The target is a Tir chaperone protein (CesT) family protein from Succinivibrio dextrinosolvens.

Target sequence: MENLKYQEYLQLLGKNLGLDLSFDENNVCEILVNSNDVVDIVANPDDHNLILSSVIAPDLPDPVSYSVIIDILDLALGPVLTRGGNCPVVGRDPENGMLVLYQVCTEAFIDNGFLPDIFMDFFKFKLSISQHLEKNAAKESSDKPAWIVTA

Starting nanobody, numbered sequentially along the chain: QVQLVESGGGSVQAGGSLRLSCAASGQTGVLLGRGWFRQAPGKEREGVAALDPLEGSTYYADSVKGRFTVSLDNAKNTVYLQMNSLKPEDTALYYCAASSEYSTEVLNPSSYQYWGQGTQVTVSA

Predicted structure:
């Protein structure tokens, strides 16, 4: 596997974002967006892909309302219906309970210089989910629950 | 810390043109907003033009629509304000601004965390 290819992908993204980006010793690049948001880029050269990852919420409330779960499921389907493959996916990490947005980007998908556009679309989708969850939480209570994060 | 450096200000006769530049450096995260503001003596700072790098959209105050154009050169991390058909009422200290936070109020100064020192534009009759 050639690390130079993955460095070149990251260099193109950095140029578009105005940032000097590099992978760390674990093949991870952390990108700070919106002051408090992080998007991680993980290089997997052996699998011929990159993974974009971001935490949508650090936990779900306890107890979680059924309507919040339905909203998450409804929002998660949109990219699948419009993109098919290489789309962002919403999931809950069973090890820590975090709600995570992630997207697997194959080398074929990113070789055409599309990584900057993919990154921006990924972040826009993350914002739309976060804003929707904040709006619905406000409708359910006049007092904000502890799990609601305002940017 | 993010540093913004304006250039390109000066004096010009009415009907003339100037191009302002704003180079950004030292950012540790993505800039989600870039804008131009101006302040004439005795007046409040007002939004002139803004660019949303996320959507690629540009926004203008009504007083400058059709005369001013904002653009971004990603390679130089530099935002430009092309000012055409300048009028004496455009005379002001022009500031560039940048935001690390997403906002829909792109012509509101409170949406921006980083500011340049300003460059003077003077338009004589």
């Amino acid at each position: 596997m050639e690390n130079l290819k993955y460095q070149e992908y990251l260099q193109l993204l950095g140029k578009n974002l105005g940032l000097d980006l590099s992978f760390d010793e674990n093949n991870v690049c952390e990108i700070l967006v919106n002051s408090n948001d992080v998007v991680d880029i993980v290089a997997n050269p052996d699998d011929h892909n990159l993974i974009l990852s971001s935490v949508i919420a650090p936990d779900l409330p306890d107890p979680v309302s059924y309507s919040v779960i339905i909203d998450i499921l409804d929002l998660a389907l949109g990219p699948v219906l419009t993109r098919g493959g290489n789309c962002p996916v919403v999931g809950r990490d069973p090890e820590n309970g975090m709600l995570v947005l992630y997207q697997v980007c194959t080398e074929a998908f990113i070789d055409n210089g599309f990584l900057p556009d993919i990154f921006m679309d990924f972040f826009k989708f993350k914002l739309s989910i976060s804003q929707h969850l904040e709006k619905n939480a406000a409708k359910e209570s006049s007092d904000k629950p502890a799990w609601i994060v305002t940017a | 810390q993010v540093q913004l450096v304006e250039s390109g200000g000066g004096s010009v006769q009415a009907g003339g043109s100037l191009r302002l530049s704003c180079a950004a450096s030292g950012q540790t995260g993505v800039l989600l907003g870039r804008g131009w503001f101006r302040q004439a003596p005795g007046k409040e700072r007002e939004g002139v033009a803004a660019l949303d790098p996320l959507e690629g959209s540009t926004y203008y105050a009504d007083s400058v629509k059709g005369r001013f154009t904002v653009s971004l050169d990603n390679a130089k991390n530099t935002v430009y304000l092309q000012m055409n058909s300048l009028k004496p009422e455009d005379t002001a200290l022009y500031y560039c601004a940048a935001s690390s936070e997403y906002s829909t109020e792109v012509l509101n100064p409170s949406s921006y965390q980083y500011w340049g020192q300003g460059t003077q534009v003077t338009v004589s009759a």

Every structure and effect described here comes from computational prediction, not measurement.

## Glycine 29 to tyrosine

Problem: If binder glycine 29 becomes tyrosine, is the nanobody predicted to lose grip?

Solution: Yes, its predicted grip loosens greatly. Gly29, in CDR1, only grazes target Leu19 and Leu32, and the mutant cannot be placed reliably on the target. The loop may need glycine's small size or flexibility. The starting design remains the template.

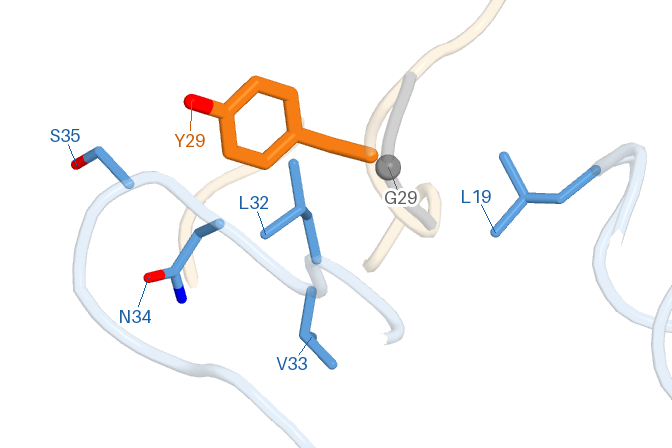
Glycine 29 to tyrosine, with the old residue gray, the new one orange and target Leu19 and Leu32 through Ser35 blue. Dashes in these pictures mark polar contacts in a single prediction; the text goes by what most predictions agree on, which may be fewer bonds.

## Serine 100 to threonine

Problem: What is the predicted effect of serine 100 to threonine on binding?

Solution: Neutral. In CDR3, Ser100 makes backbone hydrogen bonds with target Asn34 and Ser35 and a further bond to Ser35. Thr100 hardly reaches either, which suggests these bonds are dispensable. The template keeps serine.

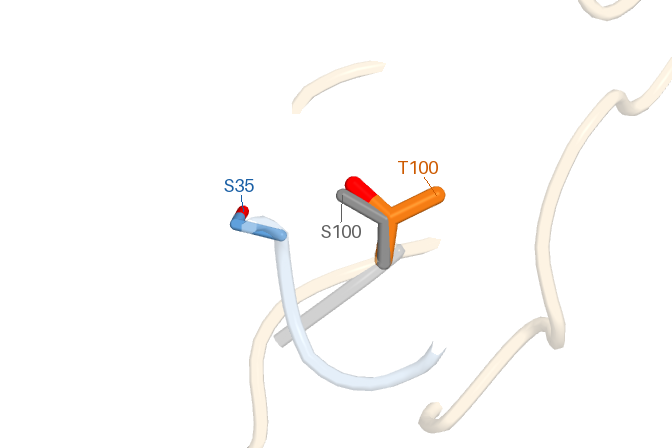
Serine 100 to threonine, beside target Ser35.

## Leucine 32 to tryptophan

Problem: What does binder leucine 32 to tryptophan do to the modelled strength of the complex?

Solution: It strengthens it. The CDR1 leucine rests against target Val33, Asn34 and Phe123. Tryptophan covers Val33, Met120 and Phe123 and hydrogen-bonds to the Val33 backbone, so its broad ring and NH group seem to suit this greasy patch beside a strand. Binder Tyr102 also gains contact with target Phe123, while Ser100 loses its backbone bond to target Asn34. This mutant becomes the template.

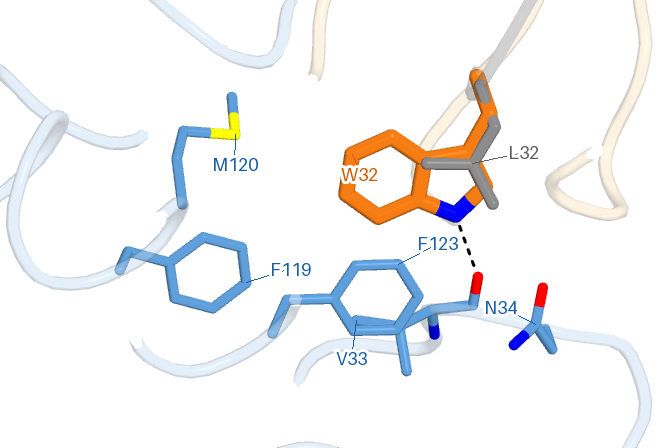
Leucine 32 to tryptophan, among target Val33, Asn34, Phe119, Met120 and Phe123.

## Leucine 31 to proline

Problem: Is predicted binding stronger or weaker after binder leucine 31 to proline?

Solution: Much weaker. Leu31 in CDR1 has no lasting target contact, yet the mutant finds no dependable binding position. Proline restricts the backbone and may disturb the contacting residues on either side. Leucine stays.

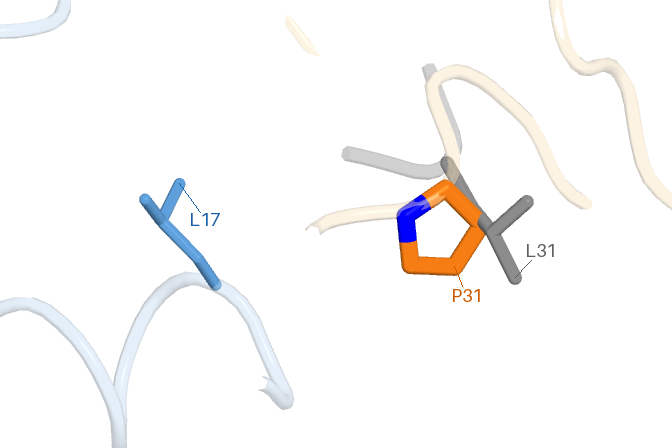
Leucine 31 to proline, overlaid on the template's pose near target Leu17.

## Tyrosine 102 to arginine

Problem: Would tyrosine 102 to arginine be expected to loosen the binder's grip?

Solution: Yes, sharply. Tyr102 in CDR3 lies against target Phe123 and Leu127, and its backbone bonds to Asn34. Arginine gives up these contacts and brings a positive charge near target Lys124, which probably repels it. Binder Glu101 also stops resting on target Ser35. The template is unchanged.

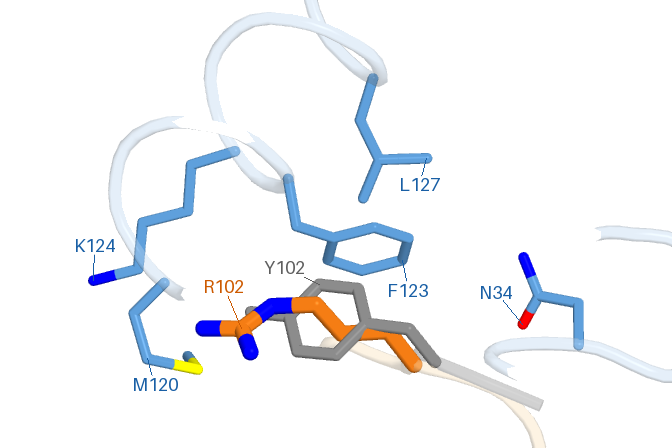
Tyrosine 102 to arginine, with target Asn34, Phe123, Lys124 and Leu127.

## Threonine 28 to alanine

Problem: Briefly, what is the computed effect of threonine 28 to alanine on binding?

Solution: Strongly negative. Both residues merely brush target Leu19 and Leu32 from CDR1, so local contacts do not explain the drop. Binder Leu54 loses contact with target Phe123 and Lys124, hinting at a wider shift. Threonine is retained.

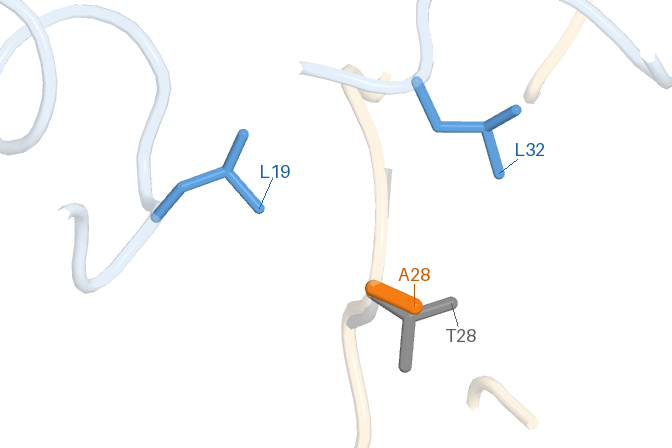
Threonine 28 to alanine, near target Leu19 and Leu32.

## Tryptophan 32 to isoleucine

Problem: What does tryptophan 32 to isoleucine do to the complex's predicted strength?

Solution: It weakens it greatly. Isoleucine leans only on target Asn34, losing the hydrogen bond to Val33 and the packing against Val33, Met120 and Phe123. It is probably too short to span strand and helix. The backbone of target Ser35 gains a bond with binder Ser100 but loses one with Glu101. Tryptophan stays.

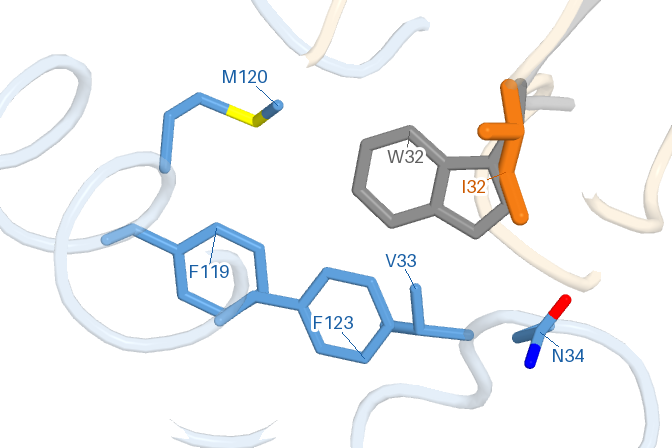
Tryptophan 32 to isoleucine, with target Val33, Asn34, Met120 and Phe123.

## Threonine 28 to isoleucine

Problem: Which word fits modelled binding after threonine 28 to isoleucine: stronger or weaker?

Solution: Weaker. Isoleucine settles against target Leu32, which threonine only skims, but binder Leu54 trades target Phe123 and Lys124 for Leu17. Alanine loses the same contacts, so threonine may help seat the binder. The template keeps it.

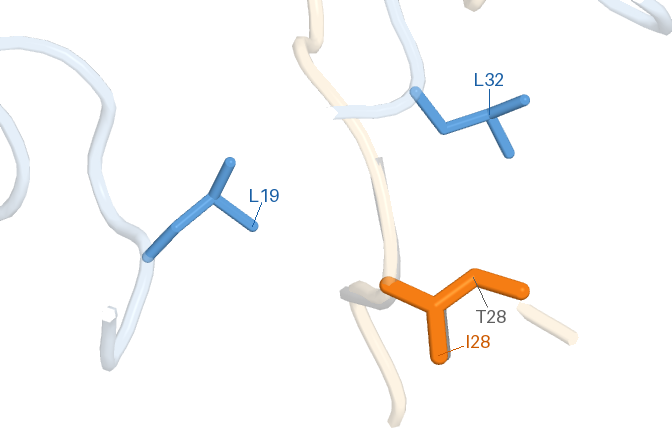
Threonine 28 to isoleucine, beside target Leu19 and Leu32.

## Replacements at 28, 100 and 101

Problem: With threonine 28 to serine, serine 100 to leucine and glutamate 101 to tyrosine, would the binder lose grip?

Solution: Yes, its predicted grip loosens severely, and no trustworthy arrangement emerges. In the template, Thr28 and Ser100 touch the target lightly, whereas Glu101 in CDR3 lies against target Asn34 and Ser35 and hydrogen-bonds to the latter. Bulky side chains may fit this polar spot poorly, but no single replacement can be blamed. None is kept.

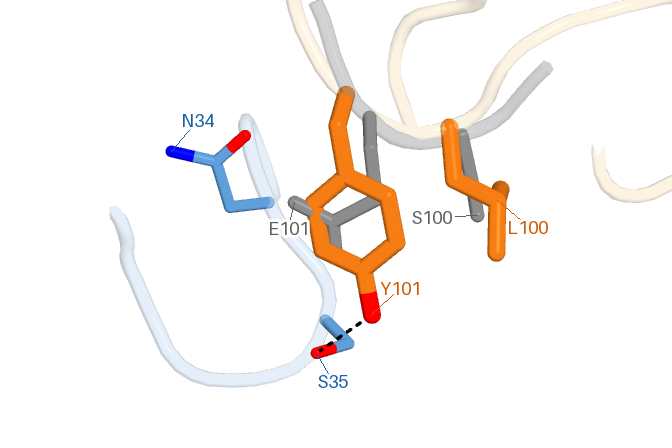
Glutamate 101 to tyrosine and serine 100 to leucine, with target Asn34 and Ser35.

## Valine 30 to leucine

Problem: In short, how does valine 30 to leucine affect predicted binding?

Solution: Very negatively. Either CDR1 residue contacts target Leu17 and Val33 and pairs with the backbone of target Leu32. However, binder Trp32 loses its packing on target Val33, and Leu54 leaves target Phe123 and Lys124 for Leu17. The longer side chain may push its neighbours out of place. Valine remains.

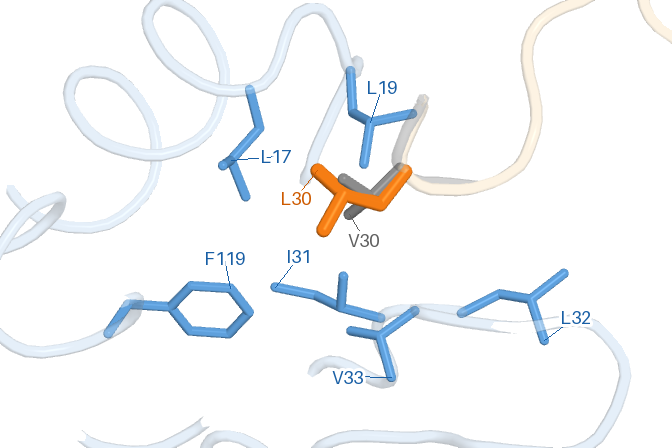
Valine 30 to leucine, among target Leu17, Leu19, Leu32, Val33 and Phe119.

## Replacements at 31, 34 and 53

Problem: What do binder leucine 31 to proline, arginine 34 to lysine and proline 53 to leucine together do to the complex's computed strength?

Solution: They strengthen it. None of the old residues has a stable target contact. Now Leu53 in CDR2 meets target Leu17, a plausible hydrophobic gain, while Pro31 grazes Leu17 and Lys34 in CDR1 stays clear. Binder Gln27 loses its hold on target Leu17 and Leu19. This mutant cannot apportion credit, and all three replacements enter the template.

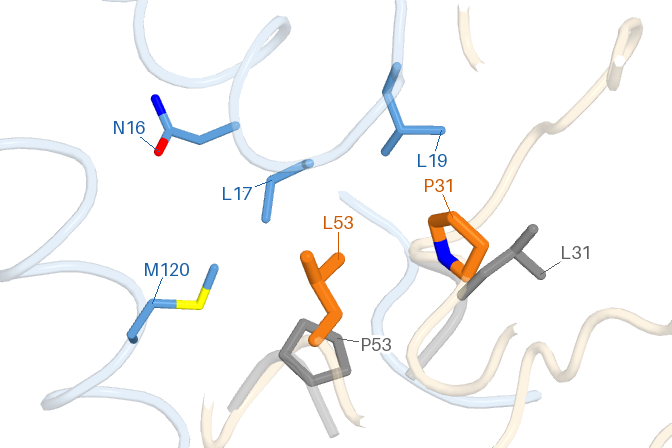
Proline 53 to leucine and leucine 31 to proline, with target Asn16, Leu17, Leu19 and Met120.

## Glutamate 101 to glutamine

Problem: Stronger or weaker: what is expected of binding after glutamate 101 to glutamine?

Solution: Weaker. Glutamine keeps contact with target Asn34 and a hydrogen bond to Ser35, but loses the packing on Ser35 and the bond to its backbone. Glutamate, whose side-chain oxygens both accept hydrogen bonds, seems better matched to this loop and is retained.

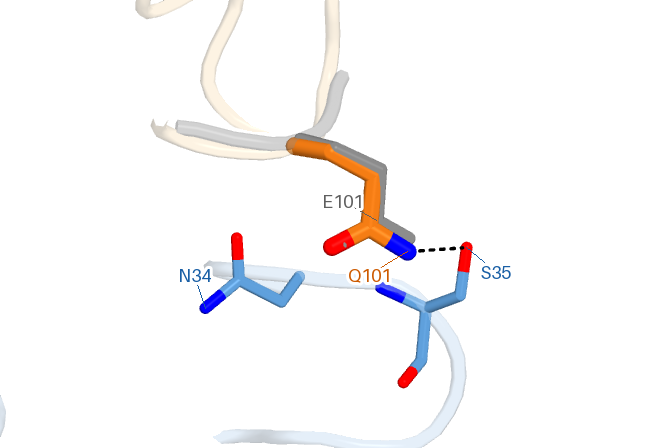
Glutamate 101 to glutamine, beside target Asn34 and Ser35.

## Replacements at 29, 32 and 53

Problem: Would glycine 29 to serine, tryptophan 32 to leucine and leucine 53 to valine cost the binder grip?

Solution: Yes, its modelled grip is far looser. Ser29 gains packing on target Leu32, and Gln27 bonds to the backbone of target Gly18. But binder Leu32 holds only target Val33, Val53 misses target Leu17, and Glu101 loses much of its contact with target Asn34 and Ser35. Reduced hydrophobic coverage is a possible cause, though the effects cannot be separated. The template stands.

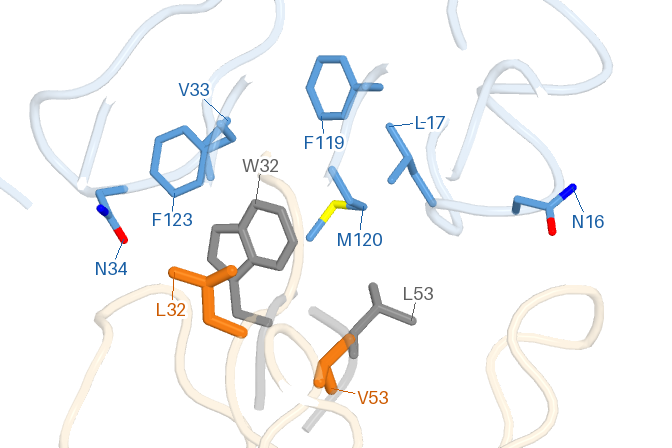
Tryptophan 32 to leucine and leucine 53 to valine, with target Leu17, Val33, Met120 and Phe123.

## Tryptophan 32 to alanine

Problem: Put simply, what is the predicted effect of tryptophan 32 to alanine on binding?

Solution: Strongly negative. The mutant has no reliable placement, presumably because a methyl group cannot replace the ring that bridges target Val33, Met120 and Phe123. Tryptophan is kept.

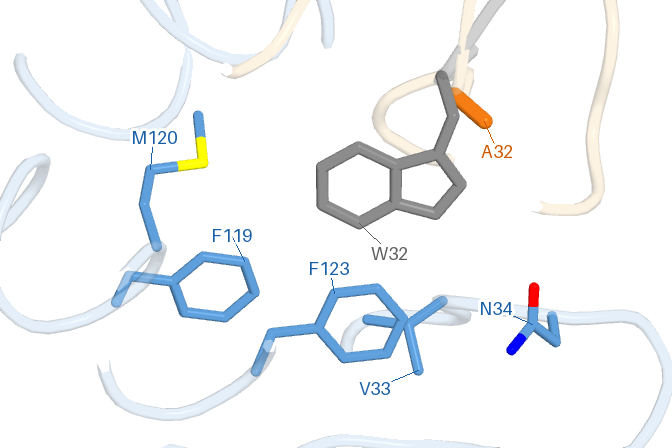
Tryptophan 32 to alanine, overlaid on the template's pose with target Val33, Met120 and Phe123.

## Proline 31 to leucine

Problem: What does returning binder proline 31 to leucine do to the complex's predicted strength?

Solution: It strengthens it. Leucine gives up proline's faint touch on target Leu17, and binder Tyr102 loses target Phe123. However, Gln27 regains its bond to the backbone of target Leu17 and its contact with Leu19, perhaps because the loop is less constrained. Leucine beats proline in both settings, so the earlier triple gain points to Lys34, Leu53 or both. This mutant becomes the template.

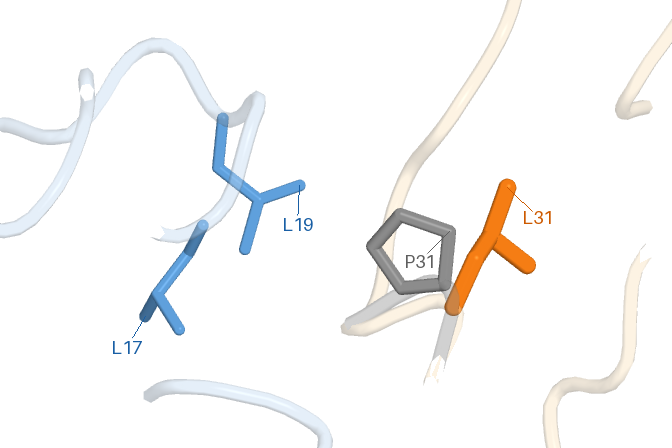
Proline 31 to leucine, near target Leu17 and Leu19.

## What the target wants

The best design carries leucine 32 to tryptophan, arginine 34 to lysine and proline 53 to leucine. Its interface is confidently modelled, and its predicted binding is far better than the starting nanobody's.

Final sequence: QVQLVESGGGSVQAGGSLRLSCAASGQTGVLWGKGWFRQAPGKEREGVAALDLLEGSTYYADSVKGRFTVSLDNAKNTVYLQMNSLKPEDTALYYCAASSEYSTEVLNPSSYQYWGQGTQVTVSA

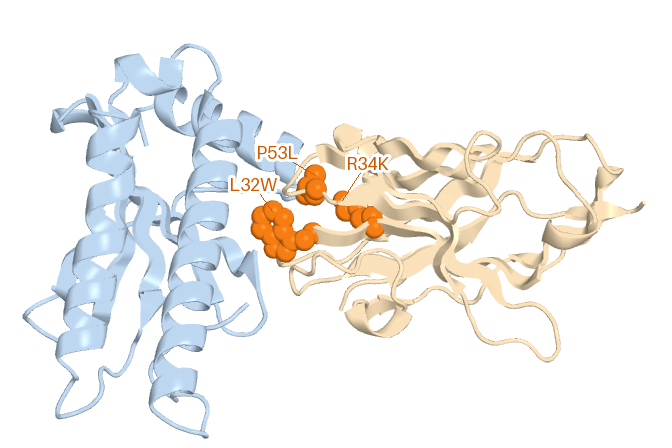
The final complex, with the target pale blue, the binder pale orange and side chains that differ from the start as orange spheres.

The predictions favor a large aromatic hydrogen-bond donor at binder position 32, spanning target Val33, Met120 and Phe123. Nearby, compact Val30 pairs with the target strand, and polar Gln27 bonds to the backbone of target Leu17. Against the target helix, hydrophobic binder Leu54 covers Met120, Phe123 and Lys124, acidic Glu55 forms a salt bridge with Lys124, and aromatic Tyr102 rests on Leu127. Binder Glu101 supplies a carboxylate for target Ser35, and framework Asn74 bonds to the backbone of target Asn16.

They also favor keeping binder Thr28, Gly29 and Leu31, and adding Lys34 with Leu53, although none is a main contact in the final model. They disfavor smaller aliphatic residues at binder position 32, extra bulk at 29 or 30, proline at 31, glutamine at 101, and arginine at 102, close to target Lys124.